The starting design was a 94-residue helical minibinder set against 5-formyltetrahydrofolate cyclo-ligase from Prevotellaceae. All structures and binding effects described here were computed rather than measured, and may be mistaken.

Target sequence: MKNETQAAKQALRELIRRRKREHTAEELATLSAEVIGRLTAHPRMQAARTILLYCSLPDEVDTHGCIARLHAEGKTVLLPKVADGERLELRRYTGHESMQPGAFGIMEPTGPAYLRPLDIDVAVVPGMSFDAHGNRLGRGKGYYDRLLARFAHTYKIGICFDFQKTDRVPCEATDQPMDEVL

Starting binder sequence: MSRLLQLLEERKVEEAEKLIEEFAERAGVDIVTEIQDAVFQLFYLAEKYNLPQEVKEEVFDGLFDRMADMGDEEIREFLQEEGRKIAYKVLELQ

This is the structural model for those sequences.
Amino acid sequence: MKNETQAAKQALRELIRRRKREHTAEELATLSAEVIGRLTAHPRMQAARTILLYCSLPDEVDTHGCIARLHAEGKTVLLPKVADGERLELRRYTGHESMQPGAFGIMEPTGPAYLRPLDIDVAVVPGMSFDAHGNRLGRGKGYYDRLLARFAHTYKIGICFDFQKTDRVPCEATDQPMDEVL
Amino acid sequence: MSRLLQLLEERKVEEAEKLIEEFAERAGVDIVTEIQDAVFQLFYLAEKYNLPQEVKEEVFDGLFDRMADMGDEEIREFLQEEGRKIAYKVLELQ
Repeated sequence: MKNETQAAKQALRELIRRRKREHTAEELATLSAEVIGRLTAHPRMQAARTILLYCSLPDEVDTHGCIARLHAEGKTVLLPKVADGERLELRRYTGHESMQPGAFGIMEPTGPAYLRPLDIDVAVVPGMSFDAHGNRLGRGKGYYDRLLARFAHTYKIGICFDFQKTDRVPCEATDQPMDEVL
Repeated sequence: MSRLLQLLEERKVEEAEKLIEEFAERAGVDIVTEIQDAVFQLFYLAEKYNLPQEVKEEVFDGLFDRMADMGDEEIREFLQEEGRKIAYKVLELQ
């Protein structure tokens, strides 16, 4: 069976990769500060006690300062870690000692496992692209779609650079939409 | 300085992408998109933290030669380890 949706997803990923690569690190840092500013001002983020964030790649909205600040404010900050079998596990951020260098320059969480997913108030979710309906395009491994399927109560905020937004993200039934895209 | 690093620093994105495609074809590997992603991530990391030119040259000079006899899985592991090395150097500078 041909999957025309998968071909469209791949084409969109290639377009977004090109757009990212055409920005300098300084330009992306400026754009990150704008997105993070909107994120941290968001009422759901301010009210949340337990937040799922992510360890940003160098060409993603930079979350590293935000992780440390939310932890210092007394929030429970959770970070995903890739486990064997291509699944995401959640680890609690307990400070700088709970992070180490990982693959492709990603800081990798080493903190204790978090086994209570029903407690997560807000998930901040990265993506290659988002549309105005909350549809998300990932990197193609399905990690977040499988993880988020377990979090029916969690408010899902997608974040990306504005140049990553598109009119329509190609969708499949197993794709998990965001409640909001900033 | 290698041609790859020169293209990256001059922001000649399409030319850098093509150079990687040419390597993948010569080496008979199937993971060209993964190699491109890794190369640009490594370069971005180095630029974001203003890593010394010598460090960038250690990573990028001779990169294709070091990967020339590797298969897909070996290249994945090699590039992951290069990323860890760069990230550790970033921590040392902070």

The binder's helices 2 and 3 presented E14, E17 and D37 to a basic target helix bearing R17, R18 and R21. Farther along helix 3, Q41, Y44 and L45 met the target loop at P58 and D59, while K48 paired with target D62. Helix 6 lay against the target stretch from P101 to F104. Each round altered the incumbent, the best design up to that point.

In round 1, when the binder underwent Q41N, its complex was predicted to form more readily. Q41 had hydrogen-bonded to target D59; the shorter asparagine bonded to that residue's backbone and rested against target P58. Binder T33 and E47 also gained contacts with target R17 and A25, respectively, suggesting that helix 3 had settled closer. The variant became the incumbent.

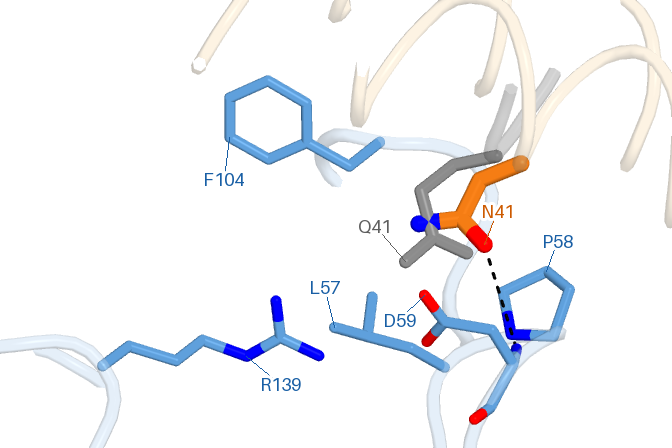
Q41N is shown near target P58 and D59, with the old side chain gray, the new one orange and target residues blue. Only one of the repeated predictions is pictured each time, with dashes for its possible hydrogen bonds; only those that persist from model to model count as bonds in the text.

Round 2 brought V13S+Q36I+Y44R, which, per the model, probably lowered affinity sharply. R44 formed a salt bridge with target D59 but gave up the tyrosine's backbone hydrogen bonds and its packing against target T24, A25 and L28. S13 kept little of the valine's contact with target R21, and position 36 remained peripheral. The new charge pair apparently could not repay these losses.

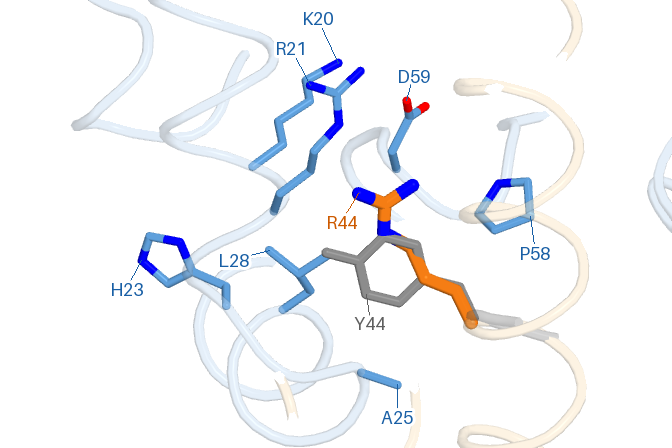
Y44R is shown with target K20, H23, A25, L28 and D59.

Round 3 assessed Q80E+Y88R, and the binder was predicted to perform like the incumbent, which stayed. On helix 6, E80 still lay against target A103 and F104, and R88 against target P101. The long stems of the charged side chains may have supplied comparable packing.

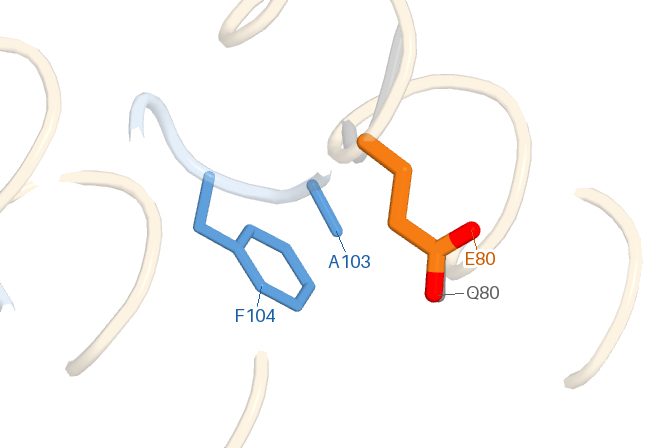
Q80E is shown beside target A103 and F104.

In round 4, the A87R variant seemed, as modelled, to bind less strongly than the incumbent. The arginine preserved this helix 6 position's contact with target P101, reached target G105 and M107, and hydrogen-bonded to the G105 backbone. These gains did not explain the decline, though confining a large charged group may have carried a cost.

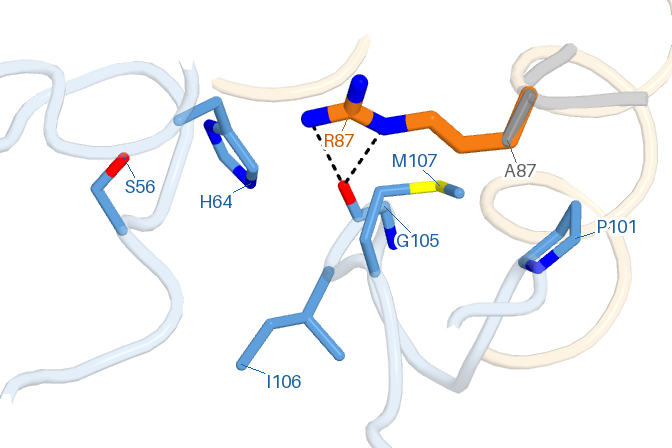
A87R is shown among target P101, G105 and M107.

With Y44L+K48Q in round 5, the complex was expected to form more readily, and both changes were carried forward. L44 lost the tyrosine's hydrogen bonds but fitted against target A25, L28, P58 and D59, a largely nonpolar patch suited to leucine. Q48 gave up the salt bridge to target D62. Leucine packing was a plausible source of the gain, although neither change was tested alone.

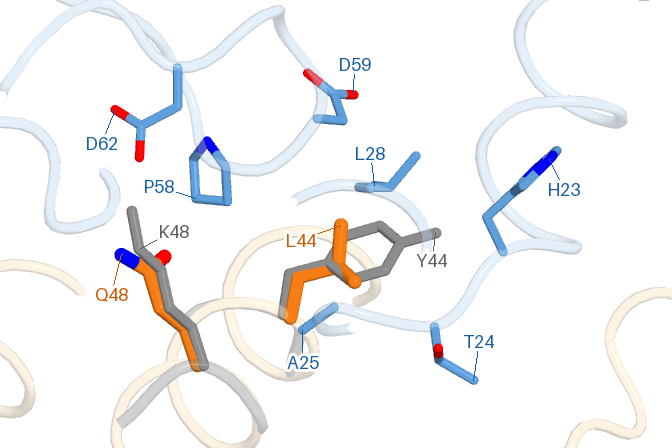
Y44L+K48Q is shown with target A25, L28, P58, D59 and D62.

According to the model, N41Y in round 6 probably lowered affinity. The tyrosine extended to target F104 and hydrogen-bonded to target R139, but abandoned the bond to the backbone of target D59. Since asparagine had also outranked glutamine, the site appeared to prefer a short polar side chain.

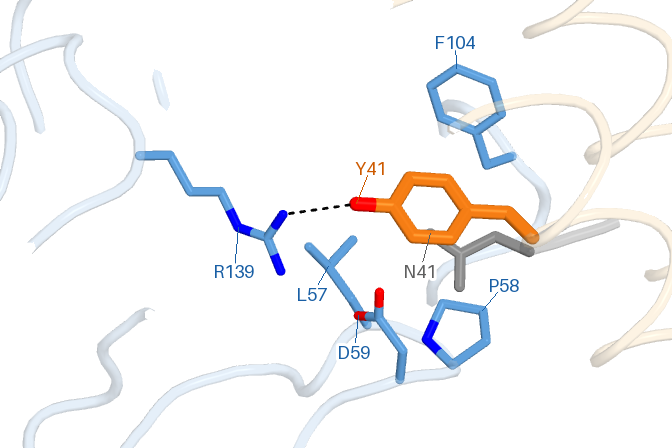
N41Y is shown with target P58, D59, F104 and R139.

When E47L+G83L was assessed in round 7, the binder fell far below the incumbent in the prediction. L47 on helix 3 still touched target A25 but could not hydrogen-bond to its backbone. L83 put bulk against target G105, where helix 6 had carried no side chain. Binder A38 lost target F104 and binder N41 lost its backbone bond to target D59, so the partners may have been wedged apart.

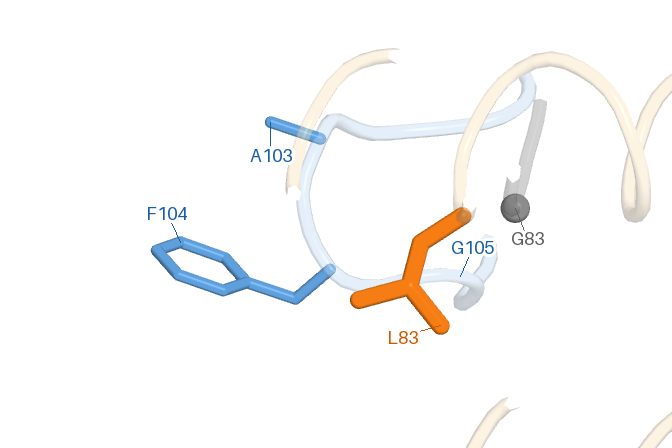
G83L is shown beside target A103, F104 and G105.

In round 8, the variant carrying Y88R alone appeared in the model to bind about as strongly as the incumbent and was not kept. Arginine leaned on target P101 as tyrosine had, suggesting that this contact did not require an aromatic ring.

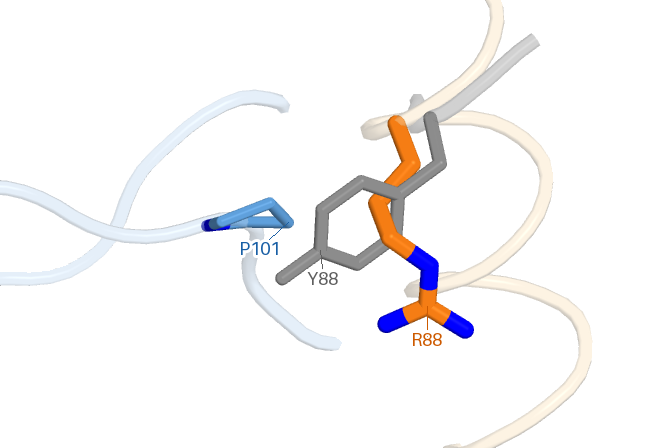
Y88R is shown next to target P101.

After R11K+E17Q+F40L in round 9, the complex was predicted to form far less readily. In the incumbent, loop residue R11 had bonded to the target backbone, E17 had paired with target R18 and R21, and F40 had covered that same R21. The variant could not be placed reliably on the target, so its contacts were unknown. Disturbing several neighbouring anchors together was a possible cause.

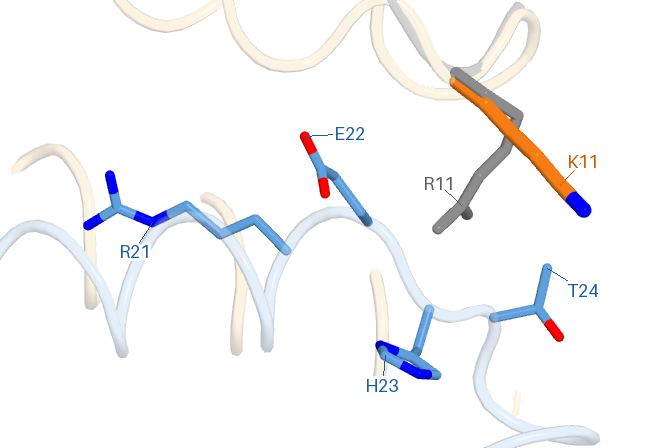
R11K is shown near target R21, H23 and T24, with the variant laid onto the incumbent's pose.

The model indicated that F40S+Q80L, in round 10, probably cut affinity greatly. S40 still met target R21, and L80 still met target A103 and F104, so the contact partners offered no explanation. Serine would cover much less of the arginine's stem than phenylalanine did, but its effect could not be separated from that of L80.

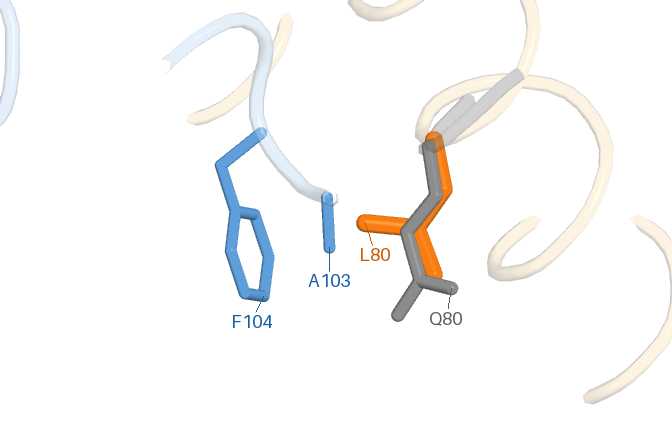
Q80L is shown beside target A103 and F104.

Round 11 assessed L45A+Q48K+D72E, and the binder was computed to outperform the incumbent, which it replaced. K48 restored the salt bridge to target D62. A45 only grazed target P58 and G105, where leucine had packed, and position 72 made no lasting target contact in either form. Binder L42, R84 and I86 gained contacts with target F104, G102 and G105, respectively. The smaller residue at 45 may have let this stretch approach, though the credit belonged to the set.

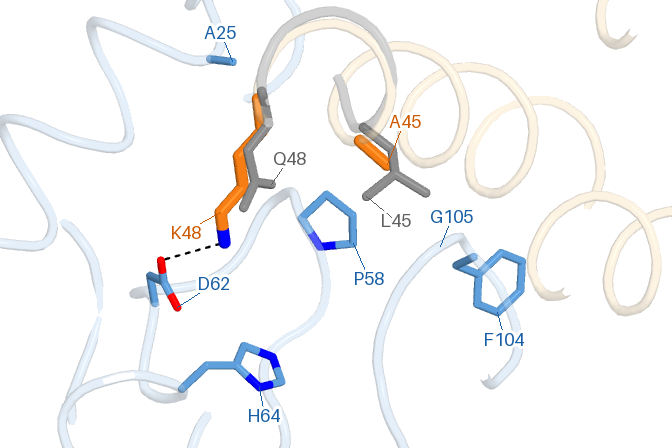
L45A+Q48K is shown with target P58, D62, F104 and G105.

In round 12, the E34K+F40I+Y88R variant seemed by prediction to bind less strongly than the incumbent. K34 on helix 3 placed a positive charge near target K141, a likely source of repulsion. I40 and R88 kept their respective target partners, R21 and P101, but binder E47 lost target A25 and binder D37 lost its packing with target R17. Because Y88R had earlier been neutral, suspicion fell on the other changes.

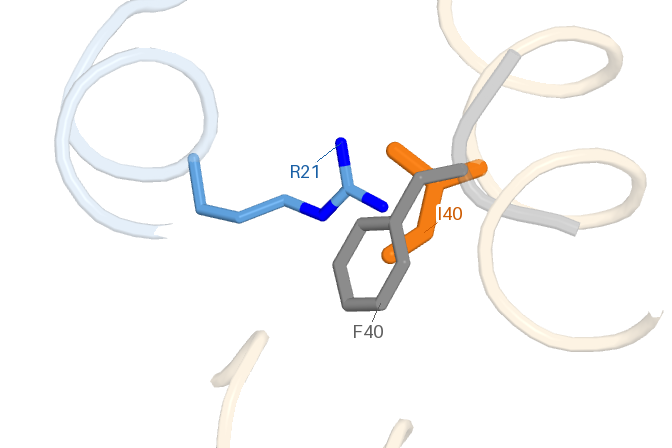
F40I is shown against target R21.

With E17Q+L42Y in round 13, the complex was expected to form about as readily as before, and the incumbent stood. Q17 exchanged salt bridges with target R18 and R21 for a hydrogen bond to the latter, while Y42 on helix 3 retained contact with target F104. Binder E14 and D37 may have supplied enough negative charge for the basic helix.

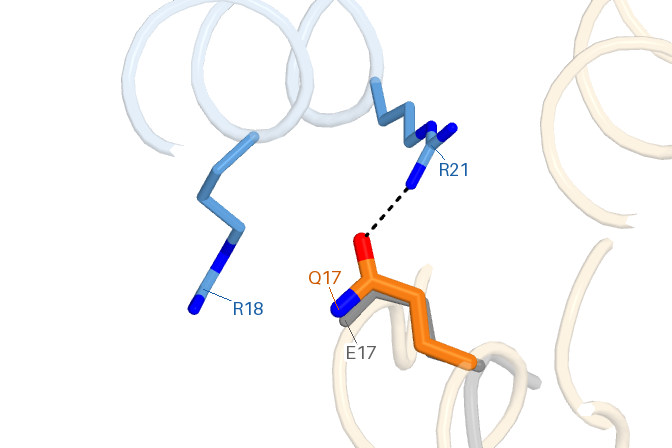
E17Q is shown with target R18 and R21.

Per the model, L42F+E47Q in round 14 probably left affinity unaltered, and it was not adopted. F42 packed against target F104 as leucine had. Q47 preserved the hydrogen bond to the backbone of target A25, suggesting that this position needed a polar group more than a charge.

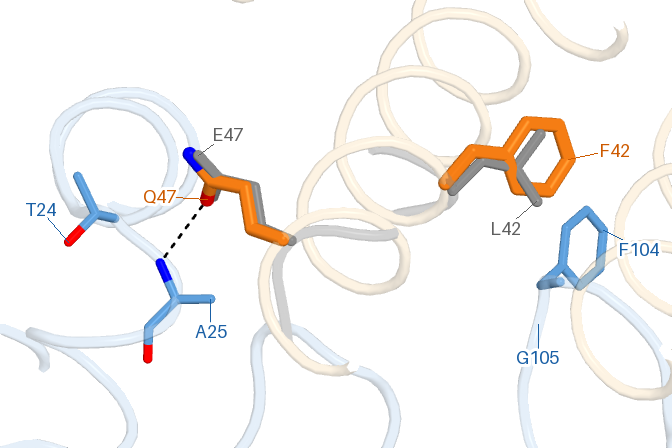
L42F+E47Q is shown with target T24, A25, F104 and G105.

Round 15 assessed E14R+F40Y+L44V, and the binder was predicted to underperform the incumbent by a wide margin. Reversing the charge at 14 removed the salt bridge to target R18, and the shorter V44 no longer reached target L28 or D59. Y40 added hydrogen bonds to the backbone of target K20 and H23, but binder E47 lost its hold on target A25. The losses apparently outweighed the new bonds.

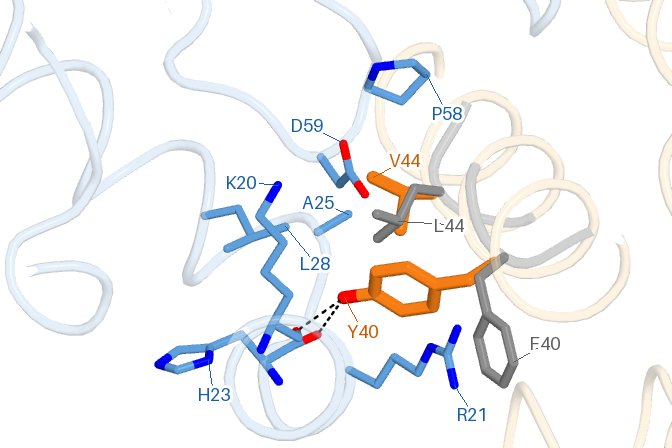
F40Y+L44V is shown with target K20, R21, H23, L28 and D59.

The best design overall was the one from round 11. It differed from the start by Q41N+Y44L+L45A+D72E and ranked far above it, with a confidently predicted interface.

Final binder sequence: MSRLLQLLEERKVEEAEKLIEEFAERAGVDIVTEIQDAVFNLFLAAEKYNLPQEVKEEVFDGLFDRMADMGEEEIREFLQEEGRKIAYKVLELQ

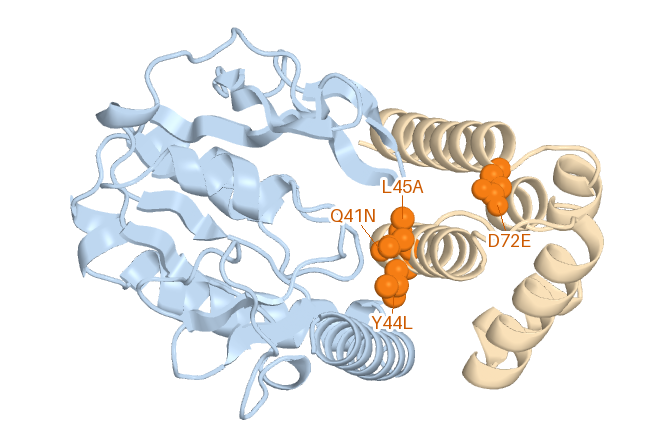
The whole final complex is shown with the target pale blue, the binder pale orange and the side chains that differ from the start as orange spheres.

Taken together, the predictions favored acidic binder residues at 14 and 37 facing the target's R17, R18 and R21, with glutamate or glutamine at binder position 17. Binder R11, V13 and F40 were best left in place nearby: every variant replacing one fared worse, though always alongside other changes. Around the target's A25, L28, P58 and D59, the preferred binder offered a short amide at 41, leucine at 44 and a hydrogen-bonding side chain at 47. It combined these with a small residue at 45 and a lysine at 48 to meet target D62.

Along the target stretch from P101 to G105, the predictions favored close approach, with small binder residues at 83 and 87, while accepting leucine or an aromatic ring at 42 and tyrosine or arginine at 88. Single changes argued against tyrosine at 41 and arginine at 87. Combined changes argued, less directly, against bulk at 83, arginine or valine at 44, and positive charge at 14 or 34, opposite the target's own basic residues.